# Substitutions in a minibinder against a bacterial NYN domain-containing protein

The target is a bacterial NYN domain-containing protein.

Target sequence: MRNTKTRRAKPKKGLLNYAFIDAQNLHMAIGELGWKIDYKRFRKYLKEHYNVTKAYMFMGFKPDEQQMYSFLQDAGFNLIFKPILELKNGKVKGNCDAELVLQVMIDSKRYEKAVVVTGDGDFHCLIKYLKEEGKLKTVLVPSAENCSSLIKRILEGHLTLVSDLKTKIQYKSKPKK

Starting binder sequence: DDDDDDDDDDDEYLFRLLMRYFIRRARRYRDDFDPDEYRRAVRTIFVLVYRRFGRRDDDDDDFERLFDRFLNQ

Modelled complex:
């Protein structure tokens, strides 16, 4: 029996999906398109369209950004900061995106399906794993221009783009008074 | 004495540090998984870390032996 496509069944009331968001990939891709995400609207979109009850953002920690972190938490995101890597001589040599993968694993019995938000090919194995386990709700690719060919291949060219959501989730300066 | 590959030594150090970190955390949840699910999840983490910090050797057999070593710790 060949069921290569997750059927779009309406989630039953009480089904809990989680979102796992590669925050820098999302921010950079949308920024290159010239607009900014209203993260309160994005969080609402995830709940209404994908039944997301918990949304993780994975990012590097920057000491100067505390107000942004507070805003994202107030918008309804759980922030997870990537580990800081120190060399033997004390120098910091970057971070690794494996925290997202680990959190997907840790929570696997707490969510029905995962929404993964990235176009970064480093996550292609995770996406394949979730698809094979029947635990992939969707991959939200920030933009087609920056999407890895590995991800396009796993999704068989059927991309669901954050860039297509501009009218629903764009940050807009409101004309007031 | 051949110390010309300091960046490779740093990458190998970071690879081992990260794999120990992630394996220890993942192992806390091993009993929550079917063994095949656990193996595949750990492999996904391993591939991600290895692609960034692993050696640039093209030998797939070395990759699989190293993965099995970490999985069975």
């Amino acid at each position: 029996m060949r069921n290569t496509k997750t059927r779009r069944a309406k989630p039953k009331k009480g089904l809990l999906n989680y979102a796992f968001i590669d925050a820098q990939n999302l921010h950079m891709a949308i920024g290159e398109l010239g607009w900014k995400i209203d993260y309160k609207r994005f969080r609402k979109y995830l709940k209404e369209h994908y039944n997301v009850t918990k949304a993780y953002m994975f990012m590097g920690f920057k000491p100067d950004e505390q107000q942004m972190y507070s805003f994202l938490q107030d918008a309804g995101f759980n922030l997870i900061f990537k580990p800081i890597l120190e060399l033997k001589n004390g120098k910091v040599k970057g971070n690794c995106d494996a925290e997202l993968v680990l959190q997907v694993m840790i929570d696997s019995k707490r969510y029905e399906k995962a929404v993964v938000v990235t176009g970064d090919g480093d996550f292609h194995c995770l996406i394949k794993y979730l698809k094979e386990e029947g635990k992939l709700k969707t991959v939200l690719v920030p933009s087609a221009e920056n999407c890895s060919s590995l991800i396009k291949r796993i999704l068989e060219g059927h991309l669901t783009l954050v860039s297509d959501l501009k009218t629903k989730i764009q940050y807009k300066s409101k004309p007031k008074k | 004495d051949d110390d010309d590959d300091d960046d490779d030594d740093d990458d190998e150090y970071l690879f081992r540090l990260l794999m120990r970190y992630f394996i220890r955390r993942a192992r806390r949840y091993r009993d929550d998984f079917d063994p095949d699910e656990y193996r595949r999840a750990v492999r996904t983490i391993f591939v991600l870390v290895y692609r960034r910090f692993g050696r640039r050797d093209d030998d797939d057999d070395d990759f699989e032996r190293l993965f099995d070593r970490f999985l069975n710790q």

All structures and effects on binding described here come from computation, not from measurement.

## 1. Y13E and R25Y

Together, Y13E and R25Y in the binder's first helix are predicted to weaken binding. One trades an aromatic ring for a negative charge, and the other trades a positive charge for a ring. Neither the starting design nor the variant is placed reliably on the target, so contacts cannot explain the result. The starting design remains the parent sequence.

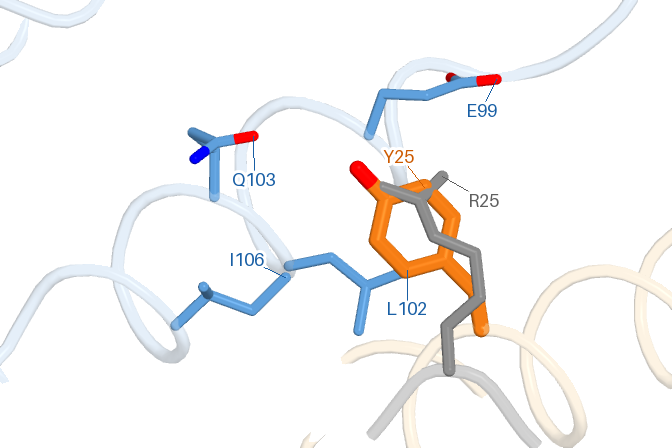
R25Y near target E99, L102, Q103 and I106, with the old side chain in gray, the new one in orange and target residues in blue. Here and below, any dashes link polar atoms that lie close in one sampled model; the text goes by what most predictions agree on, which may be fewer bonds.

## 2. A41E and L48I

The pair A41E and L48I, in the second helix, is computed to be unfavorable. Glutamate adds bulk and charge, while isoleucine branches closer to the backbone than leucine and suits a helix less well. Either could matter, but the binding mode is too uncertain to say, and both are dropped.

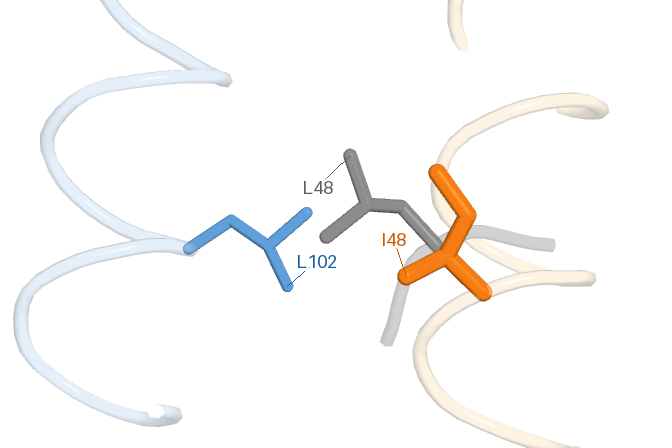
L48I near target L102, with the old binder superimposed on the new pose.

## 3. R25W, R51Q and R52K

Combining R25W in the first helix with R51Q and R52K in the second is predicted to destabilize the complex. Three arginines go, and only the lysine preserves a positive charge. With no dependable model of the interface, the cause stays open. The parent sequence is unchanged.

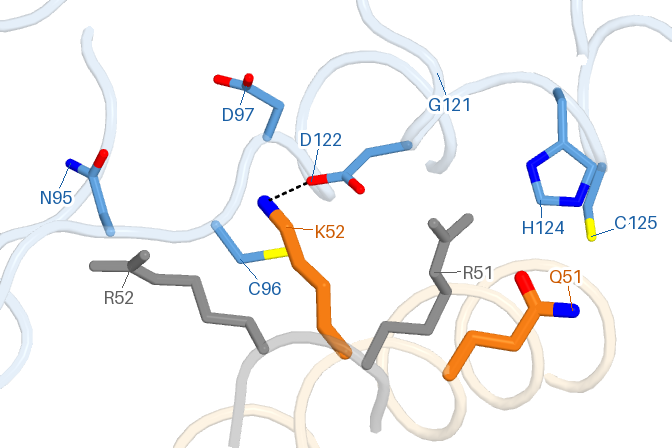
R51Q and R52K, with target N95, C96, D97, G121, D122, H124 and C125.

## 4. R25N and T44D

The variant carrying R25N and T44D, one in each helix, is predicted to weaken binding and is set aside. Asparagine and aspartate are both short, polar and poor helix formers, though no trustworthy contacts connect that to the outcome. Binder R25 has now been replaced in three unfavorable variants, but never alone, so its own role is unresolved.

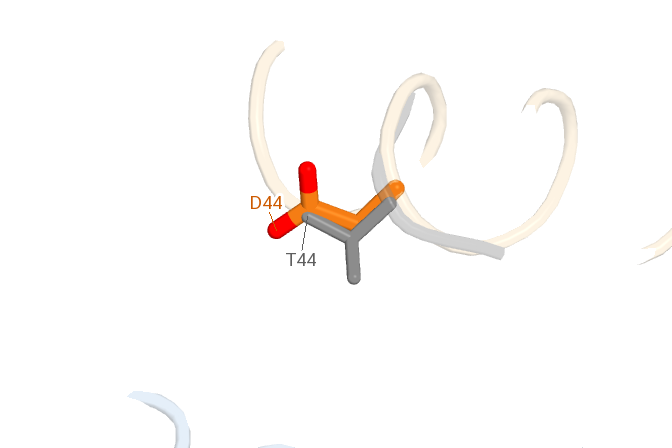
T44D, with the old binder superimposed on the new pose and no target residue near enough to draw.

## 5. D7G

D7G is computed to be roughly neutral. It removes one charge from the long acidic run at the start of the first helix and makes the backbone more flexible. The binder's position remains uncertain, and the parent sequence keeps D7.

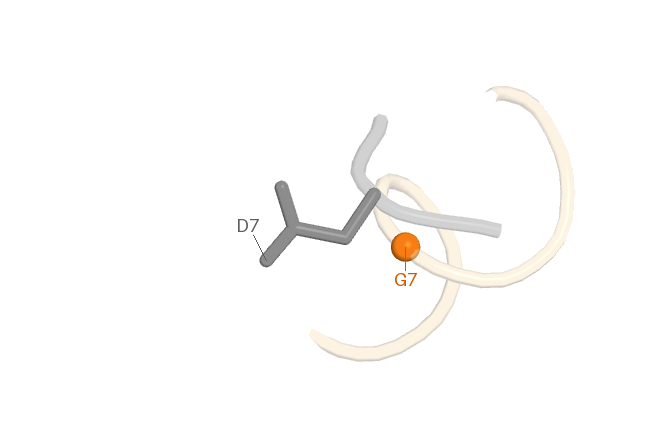
D7G, with no target residue within drawing range.

## 6. F33N and E37A

F33N, in the loop between the helices, and E37A, early in the second helix, are together computed to be unfavorable. The variant gives up a hydrophobic ring and a negative charge. Again there is no credible pose from which to judge either loss, and neither substitution is kept.

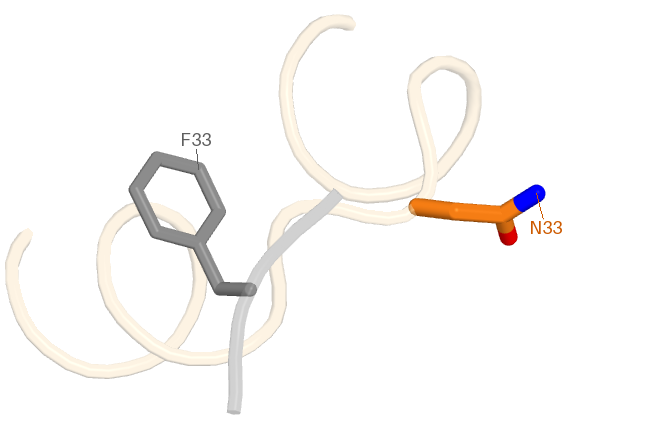
F33N, with the old binder overlaid on the new pose and no target residue close enough to show.

## 7. F53Y

F53Y, in the second helix, is predicted to strengthen binding. For the first time the binder adopts a well-defined position on the target. The new tyrosine only grazes target L85, however, so direct contact hardly explains the gain. Its added hydroxyl may suit a partly exposed site, or help settle the binder's own helices. This variant becomes the parent sequence.

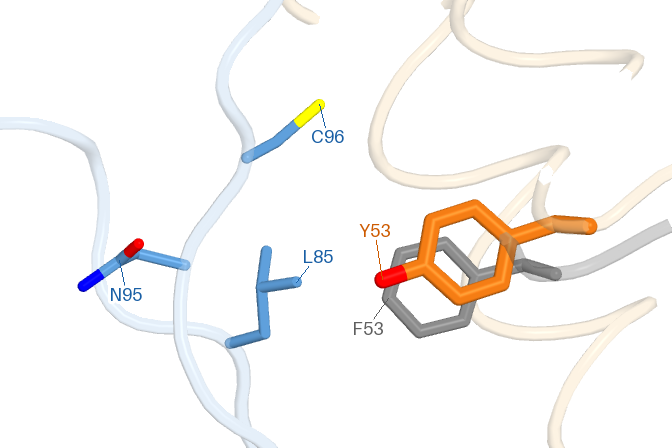
F53Y beside target L85, N95 and C96.

## 8. F33H

The loop substitution F33H is predicted to destabilize the complex severely. In the parent sequence, F33 rests against M105 on a target helix, a favorable pairing of an aromatic ring with a flexible, nonpolar side chain. With the smaller, more polar histidine, the binder no longer has a reliable pose. Because this substitution comes alone, it is good evidence that the site favors a hydrophobic ring. F33 stays.

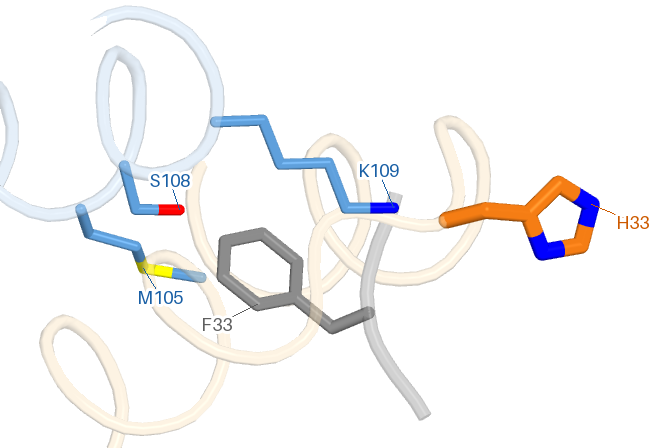
F33H with target M105, S108 and K109, the variant superimposed on the earlier design's pose.

## 9. F33Y and R52E

F33Y in the loop and R52E in the second helix are jointly predicted to weaken binding. The parent's F33 contacts target M105, and its R52 brushes target N95 and D122, whereas the variant cannot be placed with confidence. Tyrosine may bring an unwelcome hydroxyl to a nonpolar contact, and glutamate may be repelled by D122. The two effects cannot be separated, and neither substitution goes forward.

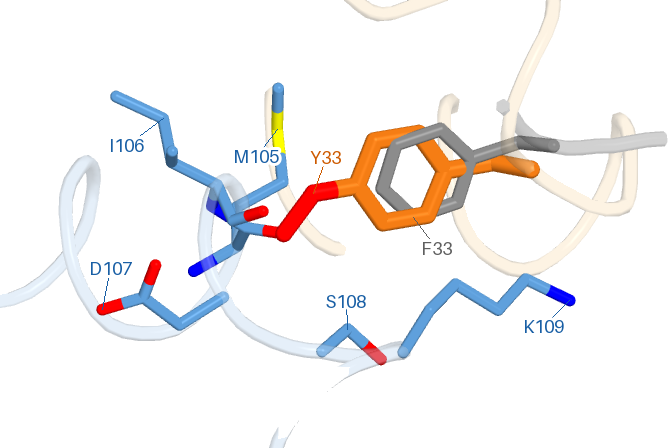
F33Y alongside target M105, I106, D107, S108 and K109.

## 10. L14F

L14F, in the first helix, leaves predicted binding about the same. Leucine lies against L85, L87 and K93 on the target's strands, while phenylalanine keeps only L85. Elsewhere, binder T44 picks up target C125, and binder Y13 loses target K88. These shifts may cancel, and the larger side chain brings no evident benefit. The parent sequence retains L14.

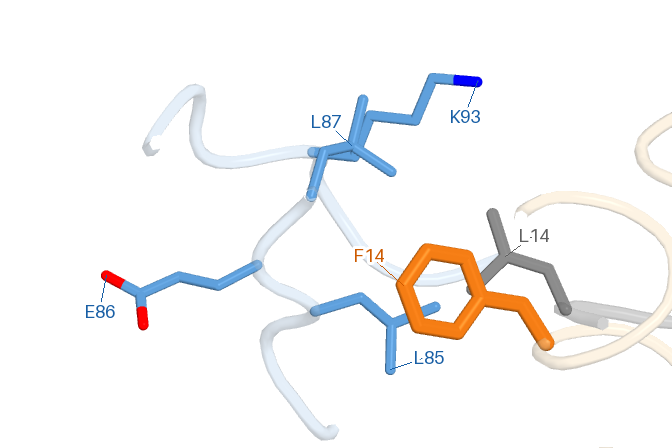
L14F facing target L85, E86, L87 and K93.

## 11. Y38V and V47L

Y38V with V47L, both in the second helix, is computed to be strongly unfavorable. In the parent sequence, Y38 meets target M105 and V47 meets target C125; in the variant, the whole pose becomes uncertain. Valine may be too short to reach M105, or leucine may crowd C125. Both substitutions are discarded, with no way to apportion the loss.

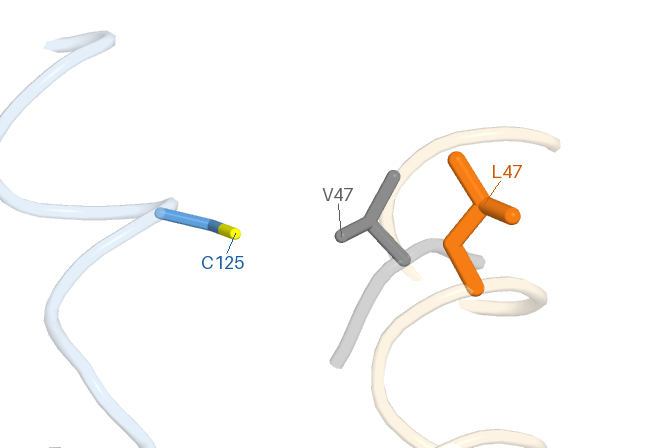
V47L next to target C125.

## 12. R52Y

R52Y, in the second helix, is predicted to weaken binding sharply. The arginine makes only glancing contact with target N95 and D122, yet the variant has no dependable placement, so contacts alone do not account for the size of the effect. A long, positively charged side chain may suit this acidic neighborhood better than a rigid ring. The earlier lysine variant kept the charge and was also unfavorable, but it carried two other substitutions. R52 is retained.

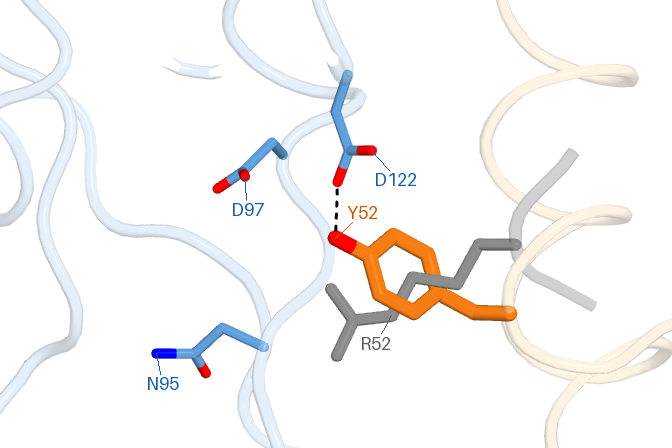
R52Y near target N95, D97 and D122.

## 13. Y13E, L18M and L48Q

Y13E and L18M in the first helix, with L48Q in the second, are predicted to stabilize the complex greatly. E13 keeps the tyrosine's contacts with target L87 and K88 and adds a hydrogen bond to the K88 backbone. M18 touches target L85 and C96, just as leucine does.

Q48 preserves contact with target D97 and A98, exchanges F123 for V101, and forms a hydrogen bond to the backbone of target D122. Glutamine can pack with its carbon stem while its amide reaches a polar partner, which leucine cannot do. Farther away, binder F33 gains contact with target K109, and binder E37 forms a salt bridge to that lysine, while the backbone of binder D32 loses its hydrogen bond to it.

The two new hydrogen bonds to the target backbone plausibly contribute, but no substitution is isolated. Y13E also appeared in the unfavorable first variant, with a different partner and parent. All three substitutions enter the parent sequence.

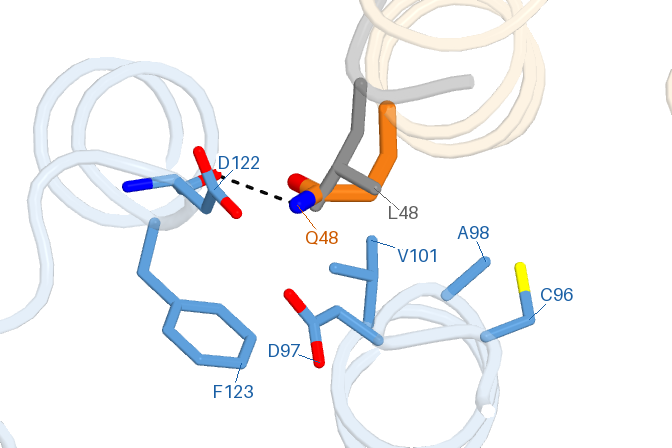
L48Q among target C96, D97, A98, V101, D122 and F123.

## 14. D10E and Q48I

The combination of D10E in the first helix and Q48I in the second is computed to be highly unfavorable. Position 10 appears to gain: the longer glutamate keeps target L87 and adds packing against K91, a hydrogen bond to N89, and salt bridges to K91 and K93. Binder Y21 also gains a hydrogen bond to target E99.

I48, however, retains only target A98 and V101, losing D97 and the hydrogen bond to the D122 backbone. Binder F33, Y38 and T44 lose contact with target K109, M105 and Y129, respectively. One reading is that isoleucine unseats the second helix, at a cost that exposed salt bridges cannot repay. That fits the unfavorable second variant, which also had I48, although neither tests it alone. The parent sequence keeps D10 and Q48.

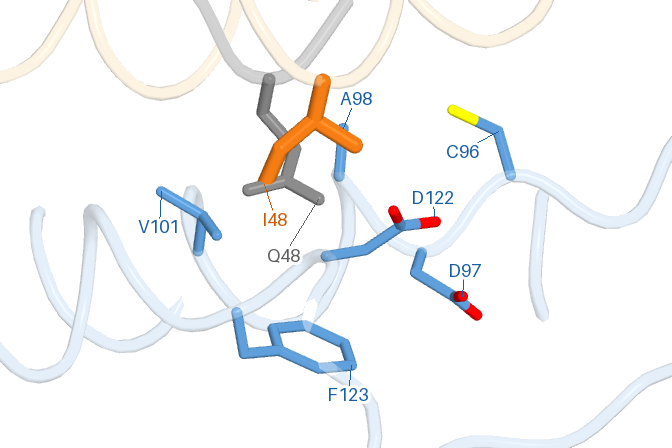
Q48I with target C96, D97, A98, V101, D122 and F123.

## 15. M18L and V49I

M18L in the first helix and V49I in the second are together predicted to strengthen binding. The restored leucine contacts target L85 and C96, as methionine does. V49 only skims target C96 and A98, whereas I49, one carbon larger, sits firmly against A98. Filling that space is a plausible source of the gain, though the less flexible leucine may also help. Both substitutions are kept.

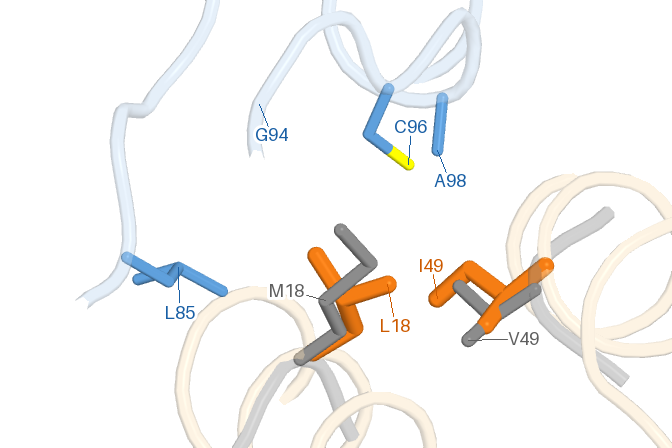
M18L and V49I with target L85, G94, C96 and A98.

## What the predictions favor against this target

The best design overall comes from variant 15. It differs from the start by Y13E, L48Q, V49I and F53Y, and is predicted to bind much more strongly, with a confidently modelled interface.

Final binder sequence: DDDDDDDDDDDEELFRLLMRYFIRRARRYRDDFDPDEYRRAVRTIFVQIYRRYGRRDDDDDDFERLFDRFLNQ

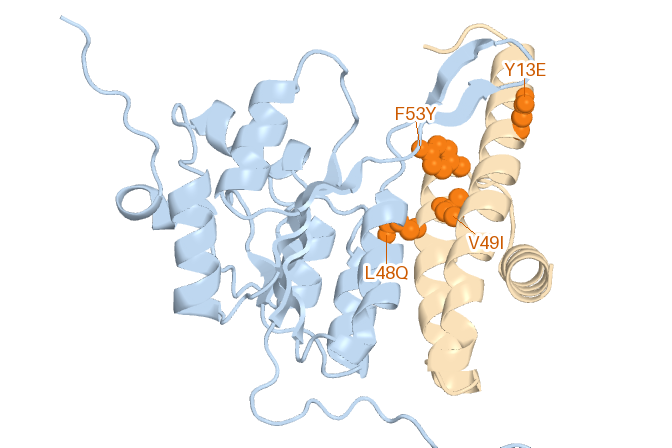
The final complex, with the target in pale blue, the binder in pale orange and side chains that differ from the start as orange spheres.

The predictions favor nonpolar coverage of the target helix bearing A98, V101, L102, M105 and I106. Binder F22, Y29, T44, I45 and I49 cover much of it, while A26, F33, Y38, A41 and V42 converge on target M105. On either side, binder L14 and L18 meet target L85, and binder V47 meets target C125. Several of these positions were never varied, so their importance is inferred from the model alone.

Around this core, the predictions favor matched polar groups. Binder E13 and Q48 form hydrogen bonds to the target backbone at K88 and D122. Binder D10, R25, E37 and R40 form salt bridges with target K91, E99, K109 and E133, respectively.

The clearest single-substitution evidence supports tyrosine at binder position 53, phenylalanine over histidine at 33, and arginine over tyrosine at 52. More tentatively, the predictions argue against isoleucine at 48, against other polar replacements for F33, and against shrinking Y38 while enlarging V47. Extra charge pairs at the edge are not expected to help if they come with lost packing around target M105.